Scientist: What is the target, and where does the binder sit?

Colleague: It is bacterial 50S ribosomal protein L7/L12, or possibly one domain of it. The minibinder lies along a helical surface and neighbouring loops, where hydrophobic side chains mix with acidic ones.

Scientist: Here is the target sequence: MSTVDLIINHITNQTMTYKMLREFTPFSLSEIKYRIEKNEPVMSVNDLKLDELKKIREVINRLNNLGTKVIVKDVTGEITLEVLNNMIASYEGIAEDTEEIDELMFSDED

And the starting binder: SKEEFRDLVEEFMIVITSLKDMLKRVEEREGADSEAAKFIKESLENAPEYYQKELQKYKGKIPKKKFNEVMERLDKLLQ

Predicted structure:
Amino acid sequence: MSTVDLIINHITNQTMTYKMLREFTPFSLSEIKYRIEKNEPVMSVNDLKLDELKKIREVINRLNNLGTKVIVKDVTGEITLEVLNNMIASYEGIAEDTEEIDELMFSDED
Amino acid sequence: SKEEFRDLVEEFMIVITSLKDMLKRVEEREGADSEAAKFIKESLENAPEYYQKELQKYKGKIPKKKFNEVMERLDKLLQ
């Protein structure tokens, strides 16, 4: 399974940053602190799941609004928010294409 | 189930699209002859075989006409 990983480069607004990461991850405060200190991902999502990609994008945007600096990585290395947005847009297009598949599969044409 | 088959079709489309996008980014960054680009190209060659095999498991579980129509549409979408 390939992931999109979120790494904290520089924490700002510490209380709100930890609160948000606790809301979106199963990690304790001590685990989050450890991951930040070791430059390990604080959040990782399946790069094939549209809803998970949207969730990590929301976290990235909220962290940016707090001034916390982040690094986003996938299997190819560091990626920009623009690349993540393009991934999401592509997968939204696929969801639209599968509506055509749904019509073929679930129509009452037998 | 029909839902499982439909989800697998969508997964196949997502995987192929993701690999093509990754390949494009790696080729721009490292060149088409890089080891990373070659690995992704190999994955693009292998993924259709894997998903076709998994999708064929549903042939007897879905009306034959619907299965064939979905597979034709999928082939066109994936070109």

What kind of evidence do we have?

Colleague: Every structure is predicted, and every binding outcome is inferred from those models, not measured.

Scientist: Take Met22Lys, in binder helix 1. The methionine rests against target Val75 and Thr76.

Colleague: It is predicted to be helpful, so this design becomes the parent sequence for further edits. Lysine keeps both contacts and adds a salt bridge to target Asp47, probably because it combines a hydrocarbon stem with a charged tip.

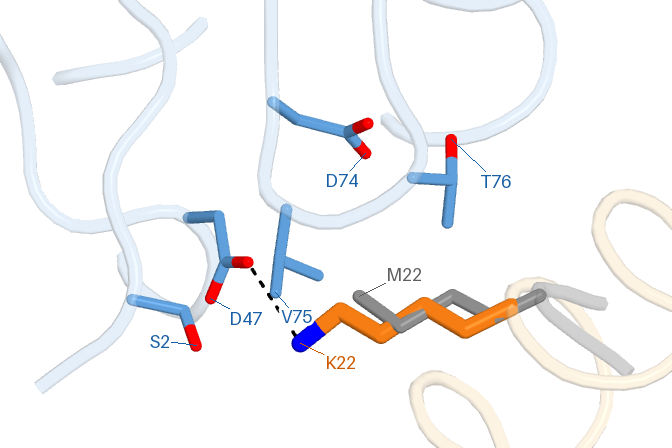
Met22Lys near target Asp47, Val75 and Thr76, with the old side chain gray, the new one orange and target residues blue. These views use one predicted model apiece and draw its polar contacts as dashes; the description keeps to bonds found in a majority of the models.

Scientist: What about Ile62Lys with Leu77Lys? The loop isoleucine touches target Met105, and the helix 3 leucine touches target Asp97.

Colleague: The pair is predicted to be harmless but no gain, and is not kept. Binder Lys62 touches target Met105 and Phe106, and binder Lys77 pairs with target Asp97 and Glu100. Such exposed salt bridges may barely repay the water they displace.

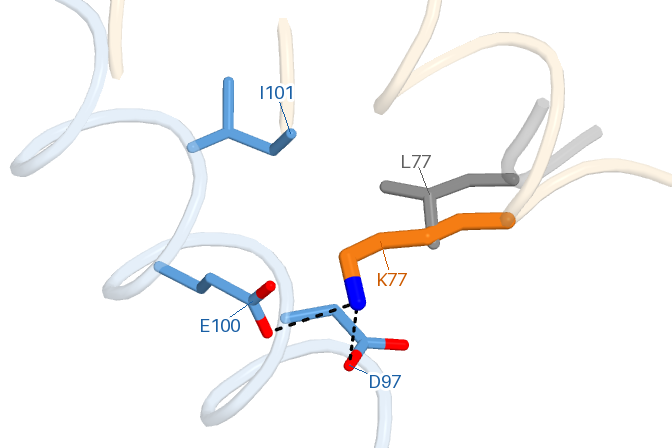
Leu77Lys beside target Asp97, Glu100 and Ile101.

Scientist: And Lys2Tyr, Met13Phe and Ile14Leu, along helix 1? On the target, the lysine contacts Met105 and Phe106, the methionine Ile94 and Asp97, and the isoleucine Leu48, Tyr91 and Ile94.

Colleague: Together they are predicted to diminish binding, so the parent sequence stands. Phenylalanine keeps the same partners, but tyrosine loses target Phe106 and a hydrogen bond to the Met105 backbone, and leucine loses target Leu48. No single edit can be blamed.

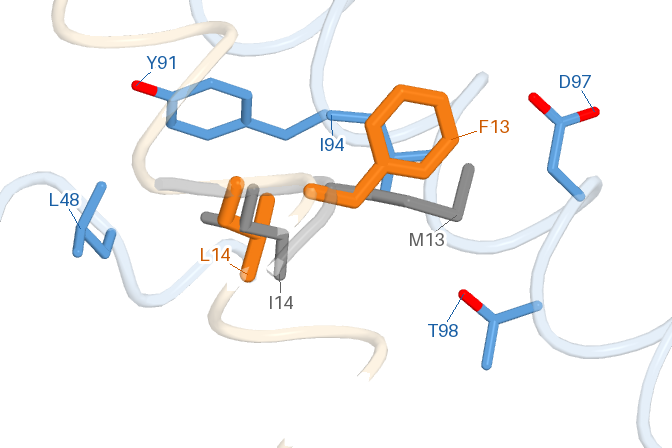
Ile14Leu and Met13Phe with target Leu48, Tyr91, Ile94 and Asp97.

Scientist: In helix 3, how do Lys66Val and Phe67Trp fare? The lysine touches target Leu104 and Glu109 and bonds to Asp110 and the Ser107 backbone. The phenylalanine has no lasting target contact.

Colleague: They are predicted to boost binding, and both carry forward. Valine settles against target Leu104 and Met105, a plausible hydrophobic match. Tryptophan makes no consistent target contact, though it could contribute within the binder.

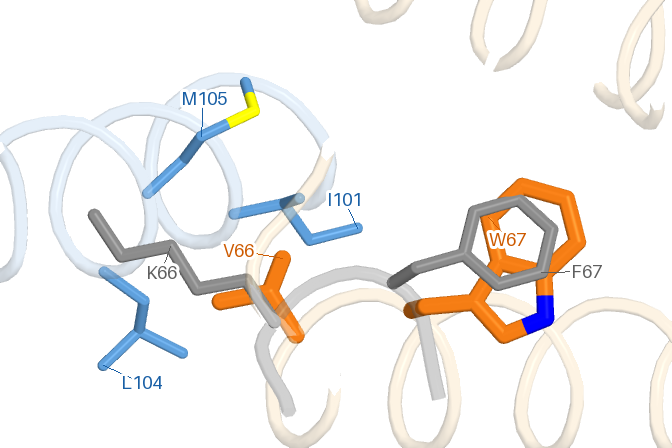
Lys66Val and Phe67Trp with target Ile101, Leu104 and Met105, the old binder overlaid on the new pose.

Scientist: Consider Lys2Met with Arg25Tyr. The lysine lies against target Met105 and Phe106. The helix 1 arginine forms a salt bridge with target Asp74, hydrogen-bonds to Thr76 and touches Val83.

Colleague: That design is predicted to be harmful and is dropped. Methionine loses target Phe106. Tyrosine reaches target Ile79 but replaces the Asp74 salt bridge with a hydrogen bond and loses the Thr76 bond. The missing charge may matter.

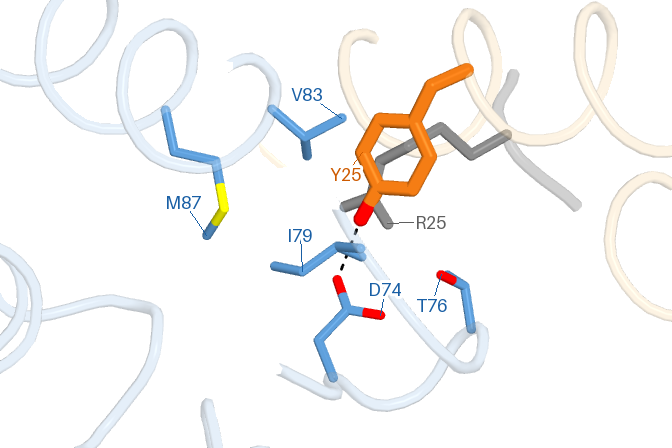
Arg25Tyr among target Asp74, Thr76, Ile79 and Val83.

Scientist: What does Ile14Val do, where the isoleucine meets target Leu48, Tyr91 and Ile94?

Colleague: It is predicted to be neutral, and isoleucine stays. Valine reaches the same residues, so the extra carbon seems dispensable.

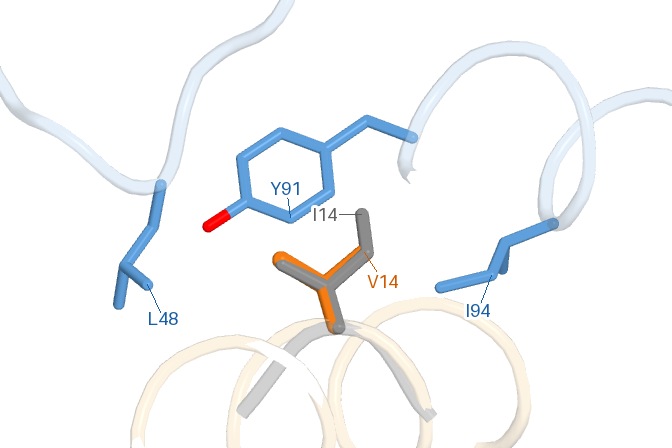
Ile14Val facing target Leu48, Tyr91 and Ile94.

Scientist: And Glu10Arg with Lys22Leu? The helix 1 glutamate hydrogen-bonds to target Thr98, while the lysine spans target Asp47, Val75 and Thr76.

Colleague: These are predicted to diminish binding, and neither is kept. Arginine holds target Thr98 and adds bonds to Glu99 and the Ala95 backbone, but leucine retains only target Val75. Losing the lysine's salt bridge may outweigh those gains.

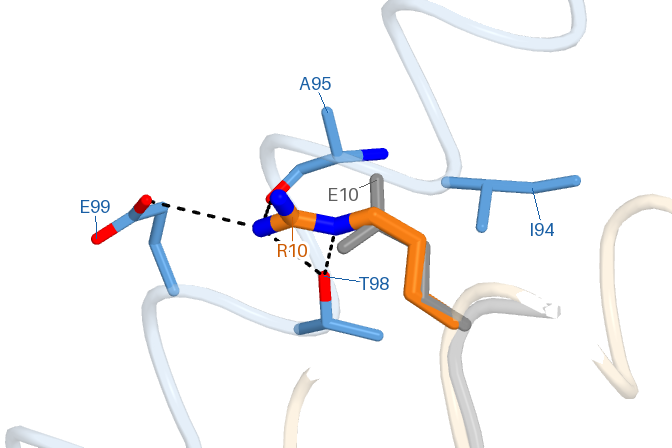
Glu10Arg near target Ala95, Thr98 and Glu99.

Scientist: How about Arg6Lys in helix 1? The arginine touches target Thr98 and pairs with Asp102.

Colleague: The swap is predicted to be harmless, without improving on the parent sequence, which stays. Lysine keeps those partners and also pairs with target Glu99, suggesting that either positive side chain serves.

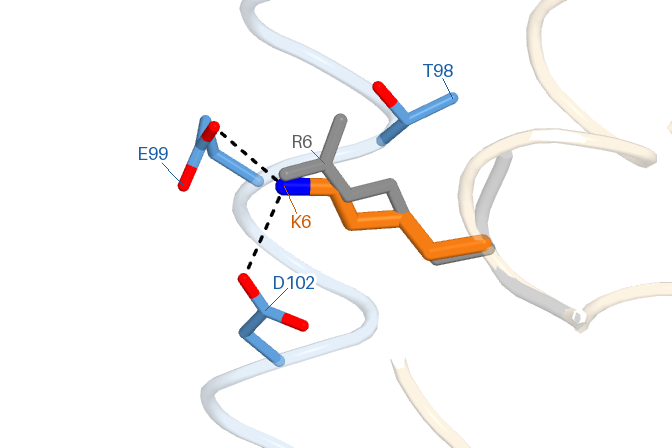
Arg6Lys beside target Thr98, Glu99 and Asp102.

Scientist: What of Arg25Leu alone, at the arginine contacting target Asp74, Thr76 and Val83?

Colleague: It is predicted to be harmful, so arginine remains. Leucine merely rests on target Thr76. As with tyrosine, the likely cost is the salt bridge and the Thr76 hydrogen bond.

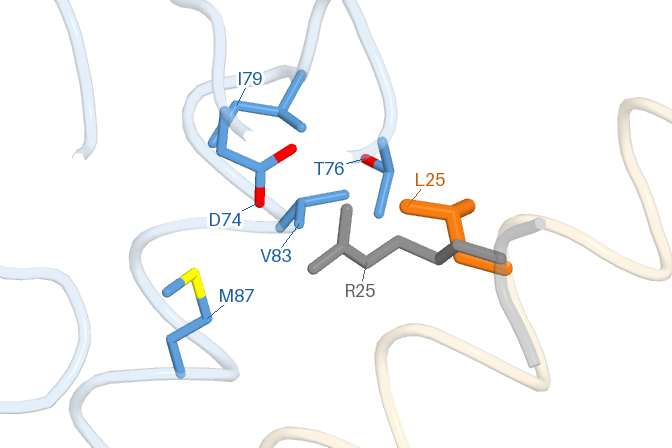
Arg25Leu with target Asp74, Thr76 and Val83.

Scientist: And Lys22Ala, where the lysine reaches over target Val75 and Thr76 to Asp47?

Colleague: Alanine is predicted to diminish binding and is set aside. It only grazes target Thr76, and binder Arg25 loses its hydrogen bond there. Both length and charge appear useful at binder position 22.

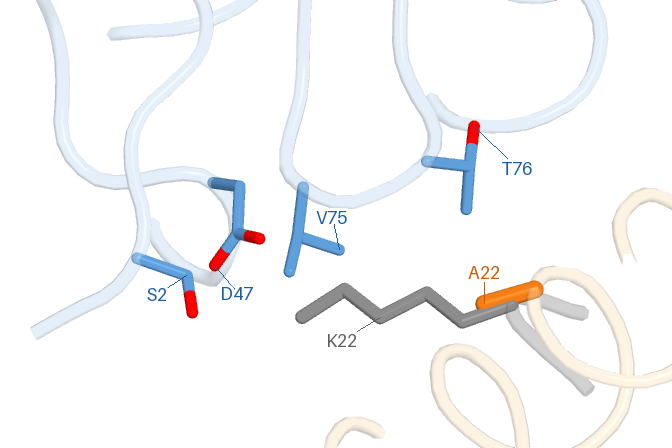
Lys22Ala near target Asp47, Val75 and Thr76.

Scientist: Now Lys2Tyr, Ile14Leu and Asp21Leu, all in helix 1. On the target, the lysine touches Met105 and Phe106, the isoleucine touches Leu48, Tyr91 and Ile94, and the aspartate just brushes Met87.

Colleague: This combination is predicted to boost binding and becomes the parent sequence. Tyrosine lies across target Ile101, Asp102, Met105 and Phe106, hydrogen-bonding to Asp102's side chain and backbone. Binder Leu21 sits against target Met87, while binder Leu14 gives up target Leu48.

Added hydrophobic burial may explain it. However, Lys2Tyr and Ile14Leu also appear in the unfavorable Met13Phe design, on an earlier parent sequence, so context seems to matter and no edit earns sole credit.

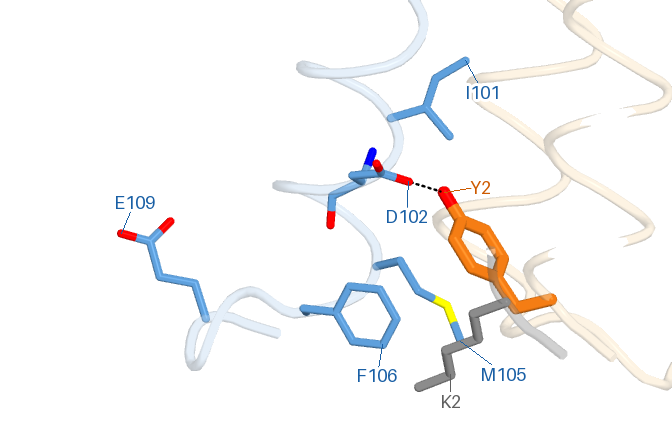
Lys2Tyr with target Ile101, Asp102, Met105 and Phe106.

Scientist: What happens with Glu10Met, Thr17Phe and Lys65Asn? The glutamate now skims target Ile94, Ala95 and Thr98. The helix 1 threonine touches target Tyr91 and Ile94, and the helix 3 lysine touches target Leu104 and Asp110.

Colleague: They are predicted to be very harmful and are discarded. Methionine contacts target Ala95 and Thr98, phenylalanine trades target Tyr91 for Ser90, and asparagine hardly reaches target Leu104. The ring may be too bulky, or the asparagine too short.

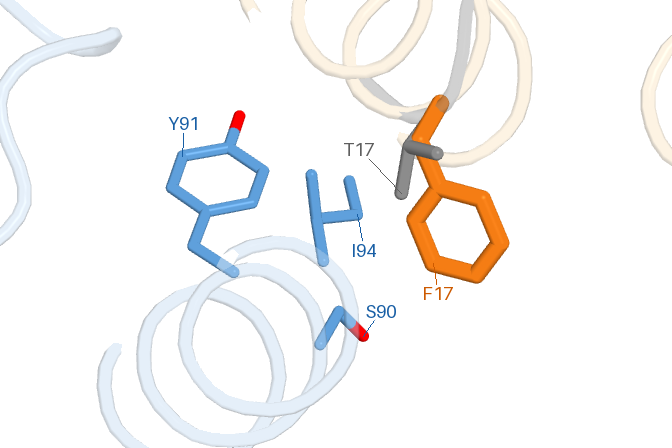
Thr17Phe facing target Ser90, Tyr91 and Ile94.

Scientist: And Lys22Arg, Arg25Met and Val66Ile? The lysine's target partners are Asp47, Val75 and Thr76; the arginine's are Asp74, Thr76, Ile79 and Val83; the valine's are Leu104 and Met105.

Colleague: The set is predicted to diminish binding sharply, leaving the parent sequence unchanged. Binder Arg22 adds a salt bridge to target Asp74, and isoleucine keeps valine's contacts. Binder Met25 still packs but makes no polar bonds, a possible cause consistent with the other replacements there.

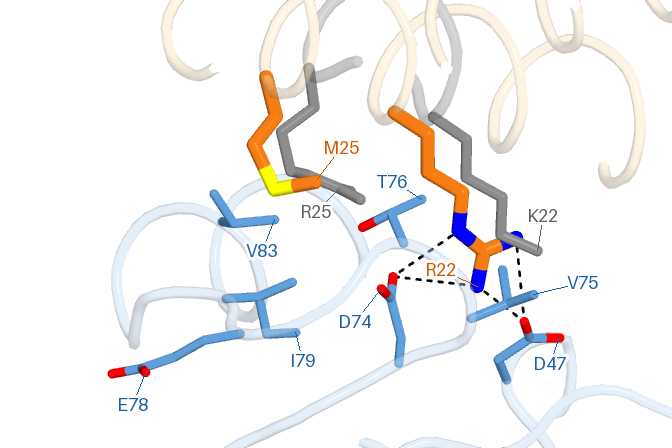
Lys22Arg and Arg25Met among target Asp47, Asp74, Thr76 and Val83.

Scientist: Take Glu10Ile, Leu14Gly and Ser18Phe in helix 1. The glutamate's contacts are faint, the leucine touches target Tyr91 and Ile94, and the serine hydrogen-bonds to that tyrosine.

Colleague: This design is predicted to be strongly harmful and is not adopted. Isoleucine touches target Thr98, glycine leaves little packing, and phenylalanine exchanges the hydrogen bond for contact with target Ser2, Asp47 and Leu48. Binder Arg25 also loses its polar bonds. Any of these losses could matter, and glycine may destabilize the helix.

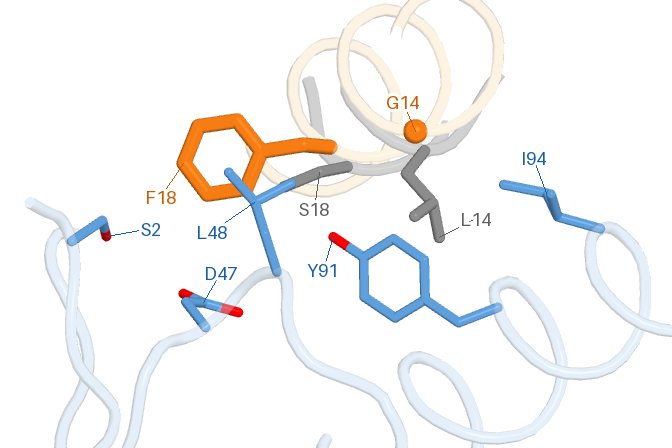
Ser18Phe and Leu14Gly with target Asp47, Leu48, Tyr91 and Ile94.

Scientist: What about Val66Asn, where valine sits against target Leu104 and Met105?

Colleague: It is predicted to diminish binding, so valine stays. Asparagine holds only target Met105, and its polar amide probably suits this greasy patch poorly.

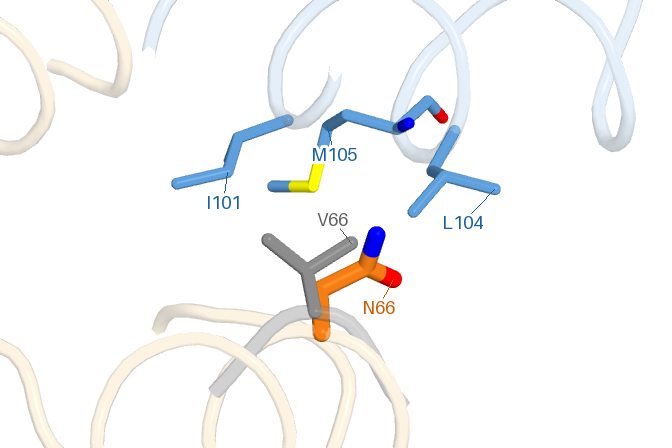
Val66Asn near target Ile101, Leu104 and Met105.

Scientist: And Thr17Glu with Glu69Lys? The threonine contacts target Tyr91 and Ile94, the helix 3 glutamate target Leu104.

Colleague: Together they are predicted to make little difference and are not carried forward. Both keep those contacts, and binder Glu17 hydrogen-bonds to target Ser90. Binder Arg73 loses its salt bridge to target Glu100, perhaps offsetting that gain.

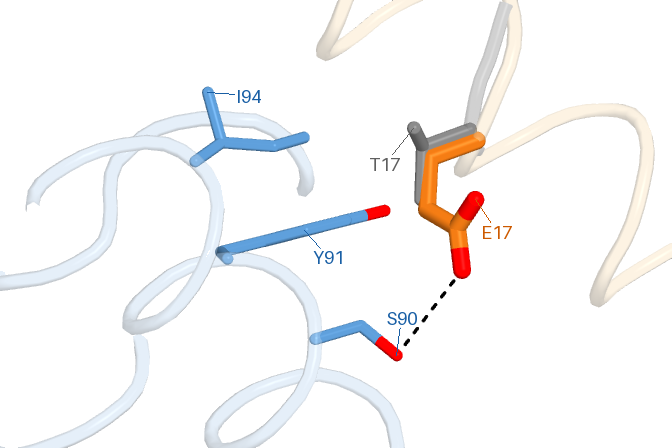
Thr17Glu beside target Ser90, Tyr91 and Ile94.

Scientist: How do Tyr2Lys, Thr17Leu and Ser18Val fare? The tyrosine covers target Ile101, Asp102, Met105 and Phe106, the threonine meets target Tyr91 and Ile94, and the serine bonds to Tyr91.

Colleague: They are predicted to diminish binding greatly, and none is kept. Lysine touches only target Met105. Leucine adds target Ser90, and valine contacts target Leu48 and Tyr91 without a hydrogen bond. Losing the aromatic ring and the serine hydroxyl plausibly contributes.

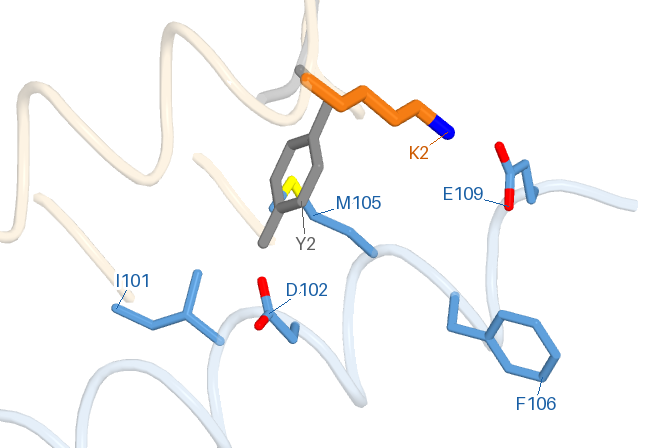
Tyr2Lys with target Ile101, Asp102, Met105 and Phe106.

Scientist: Which design is best overall?

Colleague: The one carrying Lys2Tyr, Ile14Leu, Asp21Leu, Met22Lys, Lys66Val and Phe67Trp. It is predicted to bind far better than the start, with a confidently modelled interface.

Its sequence is: SYEEFRDLVEEFMLVITSLKLKLKRVEEREGADSEAAKFIKESLENAPEYYQKELQKYKGKIPKKVWNEVMERLDKLLQ

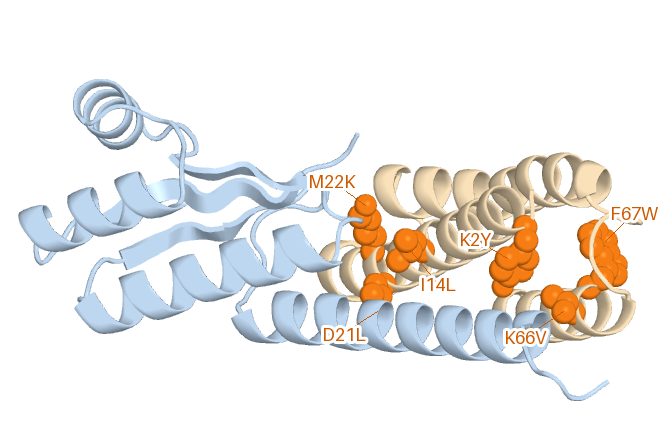
The final complex, with the target pale blue, the binder pale orange and side chains that differ from the start as orange spheres.

Scientist: So what does this target want from a binder?

Colleague: The predictions favor long, positive side chains at binder positions 22 and 25, lysine for target Asp47 and arginine for target Asp74, plus a hydrophobic valine at binder 66 against target Leu104 and Met105. Single edits support each.

With less certainty, because the edits come in groups, they favor binder Tyr2 over target Asp102 and Phe106, binder Leu21 on target Met87, and binder Ser18 bonded to target Tyr91, with an aliphatic side chain at binder 14 nearby. They argue against removing the charge at binder 22 or 25 or putting a polar residue at 66, and more tentatively against glycine at 14 or bulky rings at 17 and 18.